Nanobody variants against a Cupriavidus BON domain-containing protein

The target was a BON domain-containing protein from Cupriavidus, or possibly one domain of it: MMQTEIQASTWTSPDEEDELLRERIGTCIAEACGGDMPDGVAVHVVDRQVTITGRVEDSDLSRRIAQAAATPPGILGVTNLLVTRVPSQAQGS

The starting nanobody, numbered sequentially along its chain, was: QVQLQESGGGLVQAGGSLRLSCAASGSIFDFDFVGWYRQAPGKEREFVAAINVDGVTAYRDSVKGRFTISRDNAKNTVYLQMNSLKPEDTAVYYCAAFDDLRGRQASYWGQGTQVTVSS

A model of the two together, with the target as the first chain:
């Protein structure tokens, strides 16, 4: 039957490179957010392609996180899937 | 344990359409997001589209306006509607679901479905 929740690959250095990059991105986000990763935010990396998920208080924090996530060299792109808990004032209809 | 299975690939003329499906054996609602990735021969795997648990979507720039990701909660399935296909869309398409377990990434991948767009 099928495996654990961790990707069941033959051992490979690309997964390790992505995990190290994920850790560096987490550090950059924490630094941009007062020293700690905001609760409920997760970072995912596939072949240097970053996706950010979770819920944050407002759109300013969401943009700060996405910007920080692009800081490490070698990132090919950042996809921001964060949702804000506090609705920001949107532009006119 | 979640298993993902892609379907809907095939051979299609440029300008044509295909709908890919990603069926899951367990609930995919609990994952941070579900995404489609593609890999052409000799190239690195690249992001195509994603949808999170709240229904927020994102797309690779080169497919915006042509591809639509969606989900059907009742069928535990994620779809990729692919319109206005171009030869450069030719690739094996993979569905993947992602979660964060104790600060480490967890991902589950399908085996892929081939999409071939002829000129």
């Amino acid at each position: 039957m099928m495996q654990t929740e961790i990707q069941a690959s033959t051992w490979t250095s690309p997964d390790e490179e992505d995990e190290l990059l994920r850790e560096r991105i987490g550090t950059c986000i924490a630094e941009a957010c007062g020293g700690d990763m905001p609760d409920g935010v997760a970072v995912h990396v596939v072949d240097r392609q970053v996706t950010i998920t979770g819920r944050v208080e407002d759109s300013d924090l969401s943009r700060r996180i996405a910007q920080a996530a692009a800081t490490p060299p070698g990132i090919l792109g950042v996809t921001n899937l964060l949702v804000t808990r506090v609705p920001s004032q949107a532009q006119g209809s | 344990q979640v298993q993902l299975q892609e379907s809907g690939g095939g051979l299609v003329q440029a300008g044509g359409s295909l709908r890919l499906s990603c069926a899951a054996s367990g609930s995919i609602f609990d994952f941070d997001f579900v995404g489609w990735y593609r890999q052409a021969p000799g190239k690195e795997r690249e992001f195509v589209a994603a949808i999170n648990v709240d229904g927020v979507t994102a797309y690779r720039d080169s497919v915006k306006g042509r591809f639509t990701i969606s989900r059907d909660n009742a069928k535990n399935t994620v779809y990729l509607q692919m319109n206005s296909l171009k030869p450069e869309d030719t690739a094996v398409y993979y569905c993947a679901a992602f979660d964060d377990l104790r600060g480490r990434q967890a991902s589950y991948w399908g085996q892929g479905t081939q999409v071939t767009v002829s000129s």

All structures and effects on binding described here were computed from a model's assessment of the interface, not measured.

The first variant changed Thr57 to Leu in the nanobody's CDR2, and predicted binding was unchanged. Both side chains only grazed the target's Leu81, so the added hydrocarbon apparently found little to rest against.

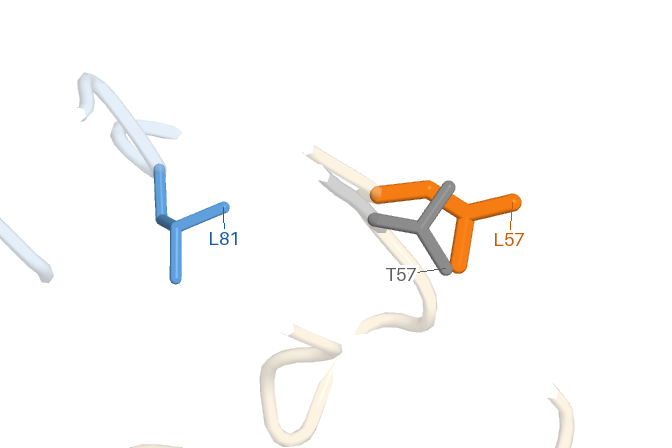
Thr57 to Leu beside target Leu81, with the old side chain in gray, the new one in orange and the target in blue. These views use one predicted model apiece and draw its polar contacts as dashes; the description keeps to bonds found in a majority of the models.

Arg104 to Thr, in CDR3, was predicted to be neutral. The arginine had brushed Glu19 and Arg22 on a target helix, and threonine brushed only Arg22. Despite their opposite charges, Arg104 and the target's Glu19 had formed no salt bridge, so there was probably little to lose.

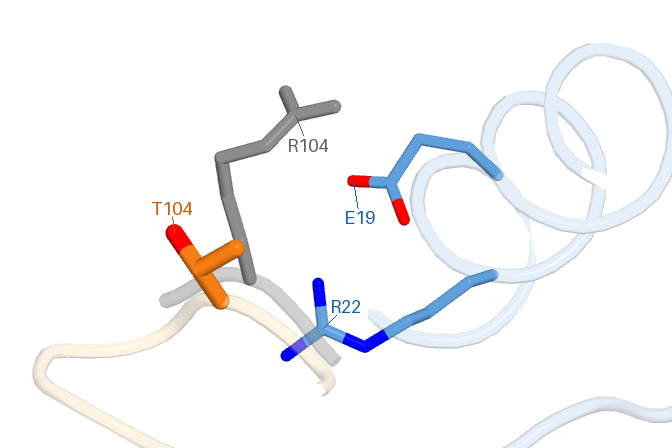
Arg104 to Thr, with target Glu19 and Arg22.

A variant combining Phe98 to Leu, Gly103 to Asn and Arg104 to Tyr, all in CDR3, was predicted to bind far more weakly than the starting design. Phe98 had lain against His44 and Val46 on a target strand, whereas leucine scarcely reached Val46. Asn103 kept the backbone hydrogen bond to target Arg22, which Tyr104 only skimmed, and the nanobody shifted on the target. The lost packing was a plausible cause, but the effects of the three substitutions could not be separated.

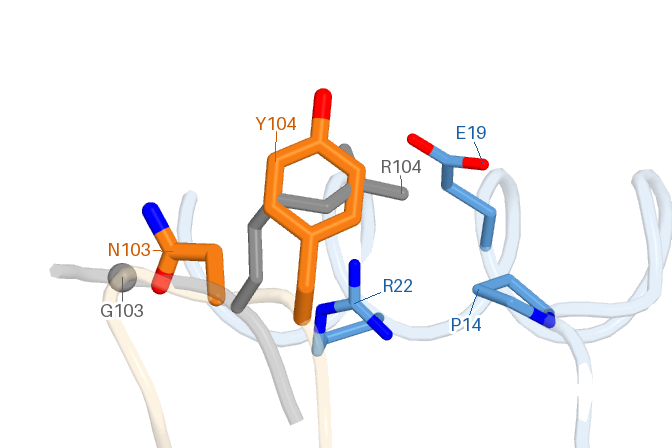
Arg104 to Tyr and Gly103 to Asn, with target Pro14, Glu19 and Arg22.

Phe98 to Val on its own reduced predicted binding. Valine still met the target's His44 but no longer reached Val46. Elsewhere, the nanobody's Phe47 lost its backbone hydrogen bond to target Gln49, and its Gln105 lost both packing against target Arg22 and a hydrogen bond to His44. In this background the large ring seemed to support its neighbors' contacts as well as its own.

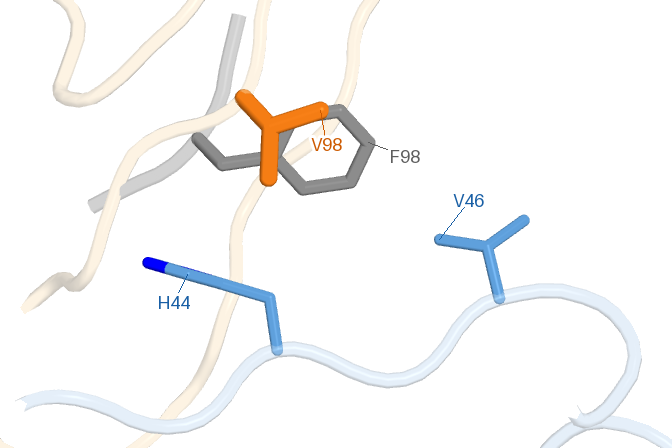
Phe98 to Val, with target His44 and Val46.

Changing Val56 to Ile in CDR2 left predicted binding about the same. Valine had rested against the target's Leu81, while isoleucine made only glancing contact with Leu81 and Val83. A snug fit here did not appear to matter much.

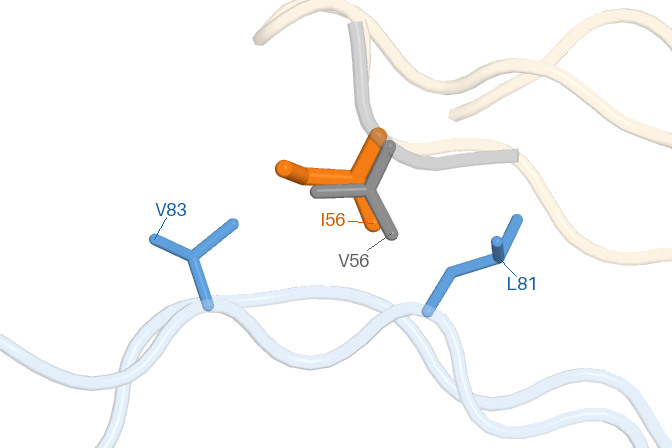
Val56 to Ile, with target Leu81 and Val83.

Asn52 to Met, also in CDR2, was predicted to be strongly deleterious. Asparagine had packed against the target's Leu81 and hydrogen-bonded to its backbone. Methionine lay against target Thr53 and Leu81 without that bond, and the pose moved. The nanobody's Asp32 and Asp54 lost their packing against target Thr53 and Val83, respectively, suggesting that the longer side chain was accommodated at their expense.

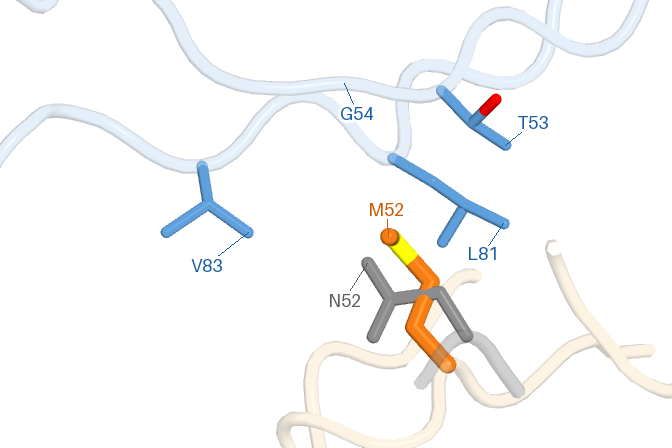
Asn52 to Met, with target Thr53, Gly54, Leu81 and Val83.

With Asn52 to Ser, the nanobody was predicted to bind more tightly, and this variant replaced the starting design as the current lead. Serine kept the packing against target Leu81 but gave up the hydrogen bond to its backbone, and the nanobody's Asp32 stopped packing against target His44. No new contact explained the gain. Since serine and methionine both lacked the bond yet had opposite outcomes, size probably mattered more than hydrogen bonding here.

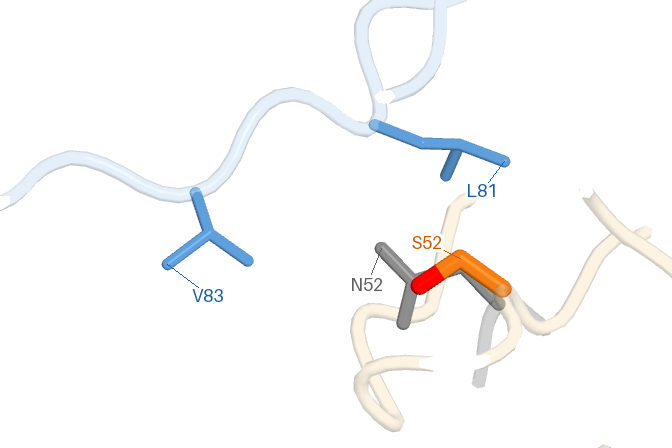
Asn52 to Ser, with target Leu81 and Val83.

On the Ser52 lead, Gln105 to Tyr in CDR3 reduced predicted binding. Glutamine had packed against the target's Arg22 and His44 while hydrogen-bonding to His44 and to the backbone of Val45, a role suited to an amide that can both donate and accept. Tyrosine preserved all of this except the bond to His44, and the nanobody's Asp32 regained its packing on that histidine. The missing bond or the rigid ring's bulk may have been responsible.

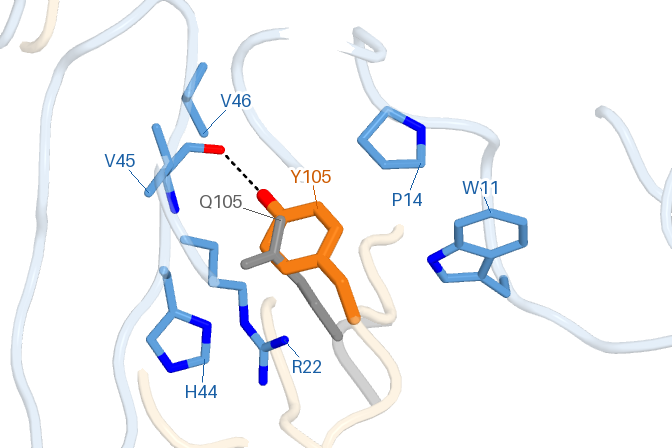
Gln105 to Tyr, with the old binder laid onto the new pose and target residues including Arg22, His44 and Val45.

Predicted binding was sharply reduced by Phe33 to Ile in CDR1. The phenyl ring had spanned the target's His44, Thr51, Thr53 and Leu81, and isoleucine covered all but His44. Nearby, the nanobody's Asp32 moved its packing from target Thr53 to Ala42 and His44, while its Ser52 picked up Thr53. These adjustments evidently did not replace a broad, flat ring lying across the strands.

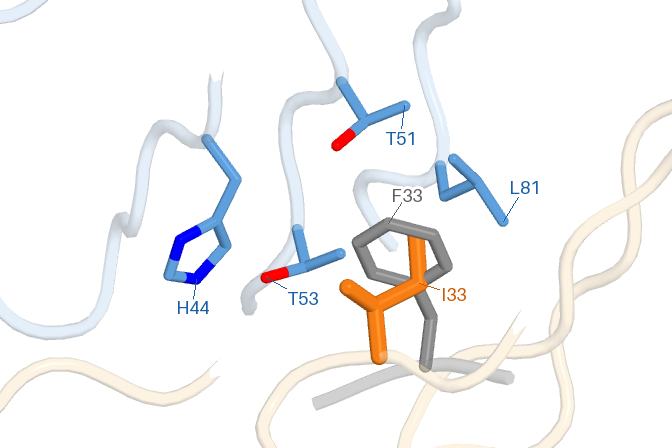
Phe33 to Ile, with target His44, Thr51, Thr53 and Leu81.

Asp100 to Ser, in CDR3, made no appreciable difference to predicted binding. In the current lead, aspartate formed a salt bridge with the target's Arg22 and packed against Ala42, whereas serine only lightly touched Ala42 and His44. The salt bridge seemed to be worth little overall, perhaps because its attraction was offset by the cost of stripping water from the charges.

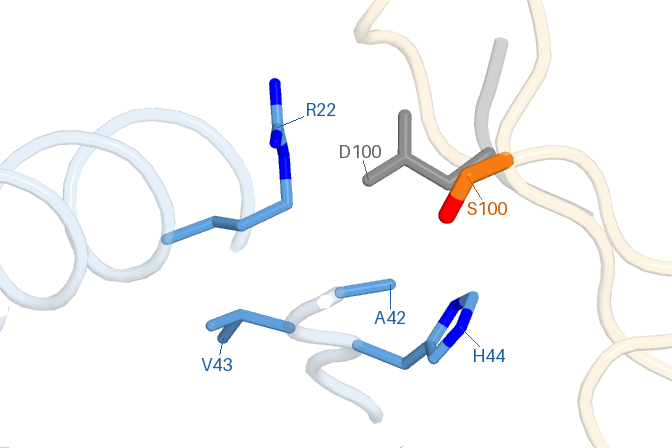
Asp100 to Ser, with target Arg22, Ala42, Val43 and His44.

Shortening Gln105 to Asn was predicted to be deleterious. Asparagine carries the same amide on a chain one methylene shorter, and it made no lasting contact with the target. The nanobody's Gly103 also lost its backbone hydrogen bond to target Arg22, although its Asp32 gained packing against target His44. In this setting the amide appeared to need glutamine's reach.

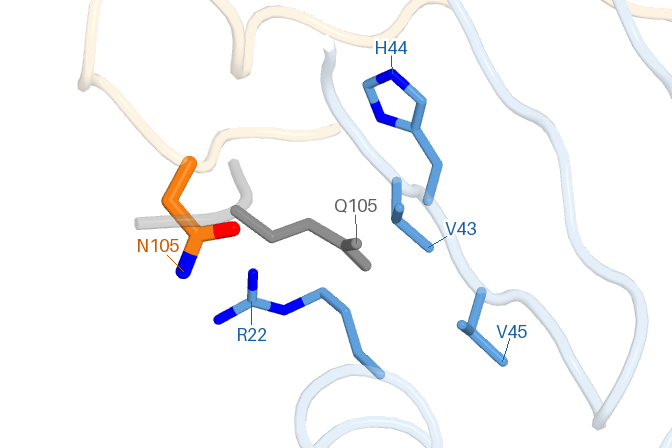
Gln105 to Asn, with target Arg22, Val43, His44 and Val45.

The Phe98 to Gln variant was predicted to bind much more weakly than the current lead. Glutamine retained contact with the target's His44 but not Val46. The nanobody's Gln105 lost its packing and hydrogen bond to His44, and its Arg45 lost a backbone hydrogen bond to target Gln49, with only Asp32 gaining packing on the histidine in return. A flexible polar side chain was probably a poor match for the partly nonpolar patch the ring had covered.

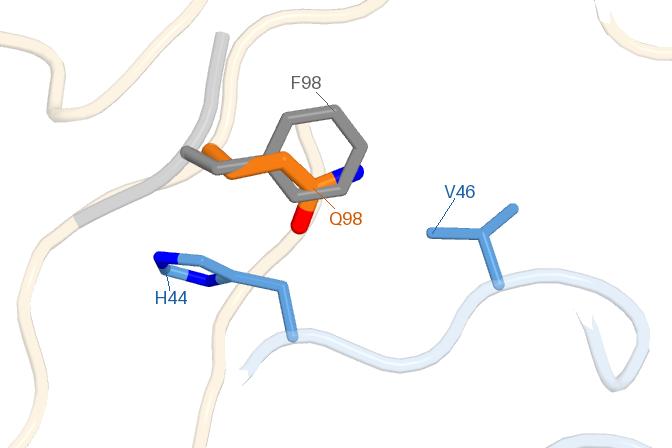
Phe98 to Gln, with target His44 and Val46.

Gln105 to Phe greatly reduced predicted binding. The ring lay against the target's His44, as the nanobody's Asp32 now did too, but it made neither of glutamine's hydrogen bonds and no longer packed against target Arg22. The backbone bond from the nanobody's Gly103 to that arginine also disappeared. Tyrosine, which differs only by a hydroxyl, had kept the bond to the backbone of target Val45 and suffered less, suggesting that this bond was valuable.

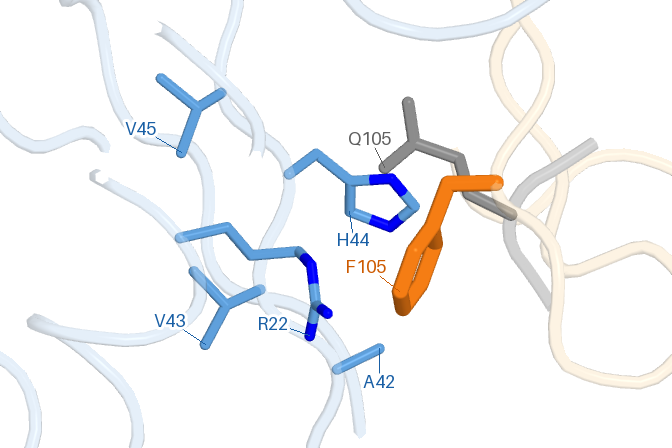
Gln105 to Phe, with target residues including Arg22, His44 and Val45.

Asp100 to Ile improved predicted binding and joined Ser52 in the current lead. Isoleucine traded the salt bridge to target Arg22 and the contact with Ala42 for packing against His44. CDR3 also engaged the target's Glu19, through packing by Arg104 and a backbone hydrogen bond from Gln105. Because removing the charge with serine had been neutral, the benefit probably came from isoleucine's nonpolar bulk and the way the loop settled around it.

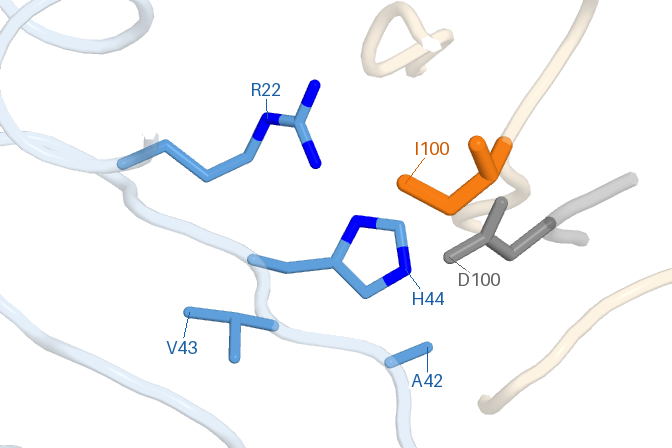
Asp100 to Ile, with target Arg22, Ala42, Val43 and His44.

Ala58 to Gly in CDR2, together with Phe98 to Val and Asp99 to Arg in CDR3, was predicted to be beneficial, and all three were carried forward. Before and after, position 58 only grazed the target's Thr79 and Leu81, and position 99 only grazed His44. Val98 again kept target His44 and lost Val46. The nanobody's Asp32, Arg45 and Phe47 gained packing against target His44, Asp47 and Gln49, respectively, while its Phe33 lost packing against target Leu81 and its Gln105 lost the hydrogen bonds to target Glu19 and His44. This mixed exchange did not clearly explain the improvement, and no single substitution could be credited. Val98 alone had been unfavorable in the starting design, so its effect seemed to depend on the surrounding sequence.

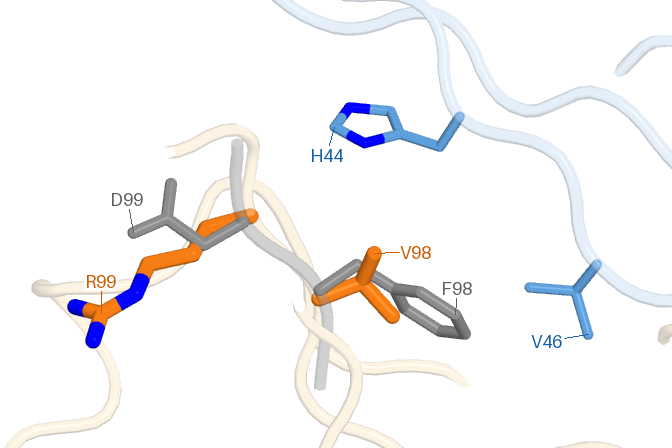
Phe98 to Val and Asp99 to Arg, with target His44 and Val46.

Combining Ile100 to Ser, Arg104 to Ser and Gln105 to Asn reduced predicted binding relative to that lead. Ile100 had by then been packing against both Arg22 and His44 of the target, whereas serine merely skimmed Ala42, Val43 and His44. Position 104 stayed peripheral. Asn105 lost packing against target Arg22, but this time it retained His44 and the bond to the Val45 backbone, and added a backbone hydrogen bond to Glu19. The nanobody's Tyr108 also met the target's Trp11. Thinner packing around target Arg22 and His44 may have outweighed these gains, though the loss could not be assigned to one substitution.

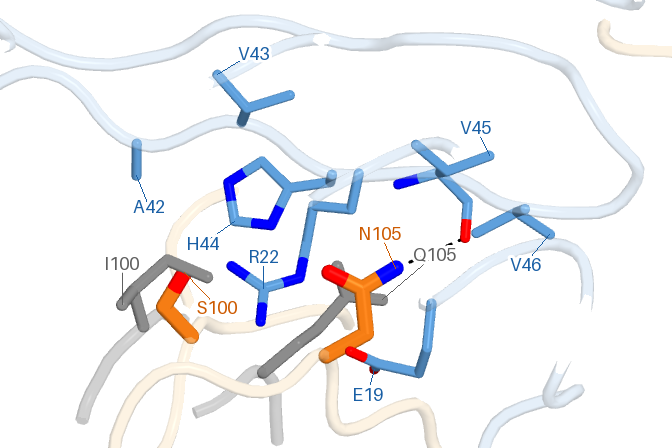
Gln105 to Asn and Ile100 to Ser, with target residues including Glu19, Arg22, His44 and Val45.

The best design overall carried Asn52 to Ser, Ala58 to Gly, Phe98 to Val, Asp99 to Arg and Asp100 to Ile. It was predicted to bind far more tightly than the starting nanobody, and its interface was modelled with confidence.

Its sequence was: QVQLQESGGGLVQAGGSLRLSCAASGSIFDFDFVGWYRQAPGKEREFVAAISVDGVTGYRDSVKGRFTISRDNAKNTVYLQMNSLKPEDTAVYYCAAVRILRGRQASYWGQGTQVTVSS

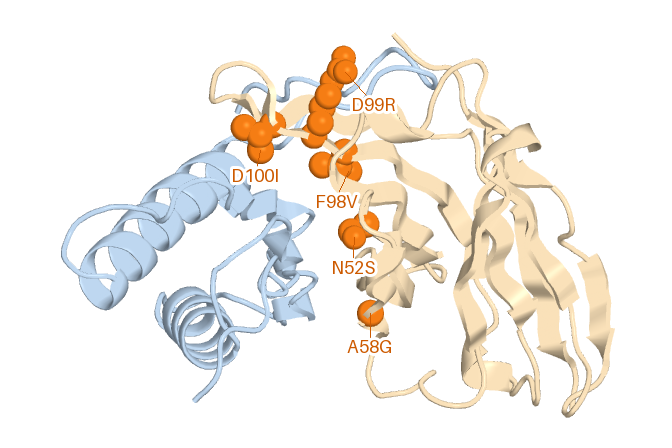
The whole final complex, with the target in pale blue, the nanobody in pale orange and the side chains that differ from the start as orange spheres.

Taken together, the predictions favored a binder that covered the target's strands around His44 and reached the adjacent Arg22. On the nanobody, that meant an aromatic ring at 33, a nonpolar side chain such as isoleucine at 100, and glutamine at 105, long and polar enough to pack while bonding to the backbone of target Val45. A small serine was preferred at 52, against target Leu81. Position 98 did best with a hydrophobic residue, either phenylalanine or, in the company of Gly58, Arg99 and Ile100, valine.

Around this center, the best design placed framework Tyr37 and Trp109 on target Val46 and framework Phe47 on target Gln49 and Thr79, while its Arg45 and Asp54 formed salt bridges with target Asp47 and Arg55. These nanobody positions were never varied, so their importance remained untested, and the single substitutions at 56, 57 and 104 made little difference. The predictions argued against a long side chain at 52, loss of the ring at 33, a polar residue or an unaccompanied truncation at 98, and either a shorter amide or an aromatic ring at 105.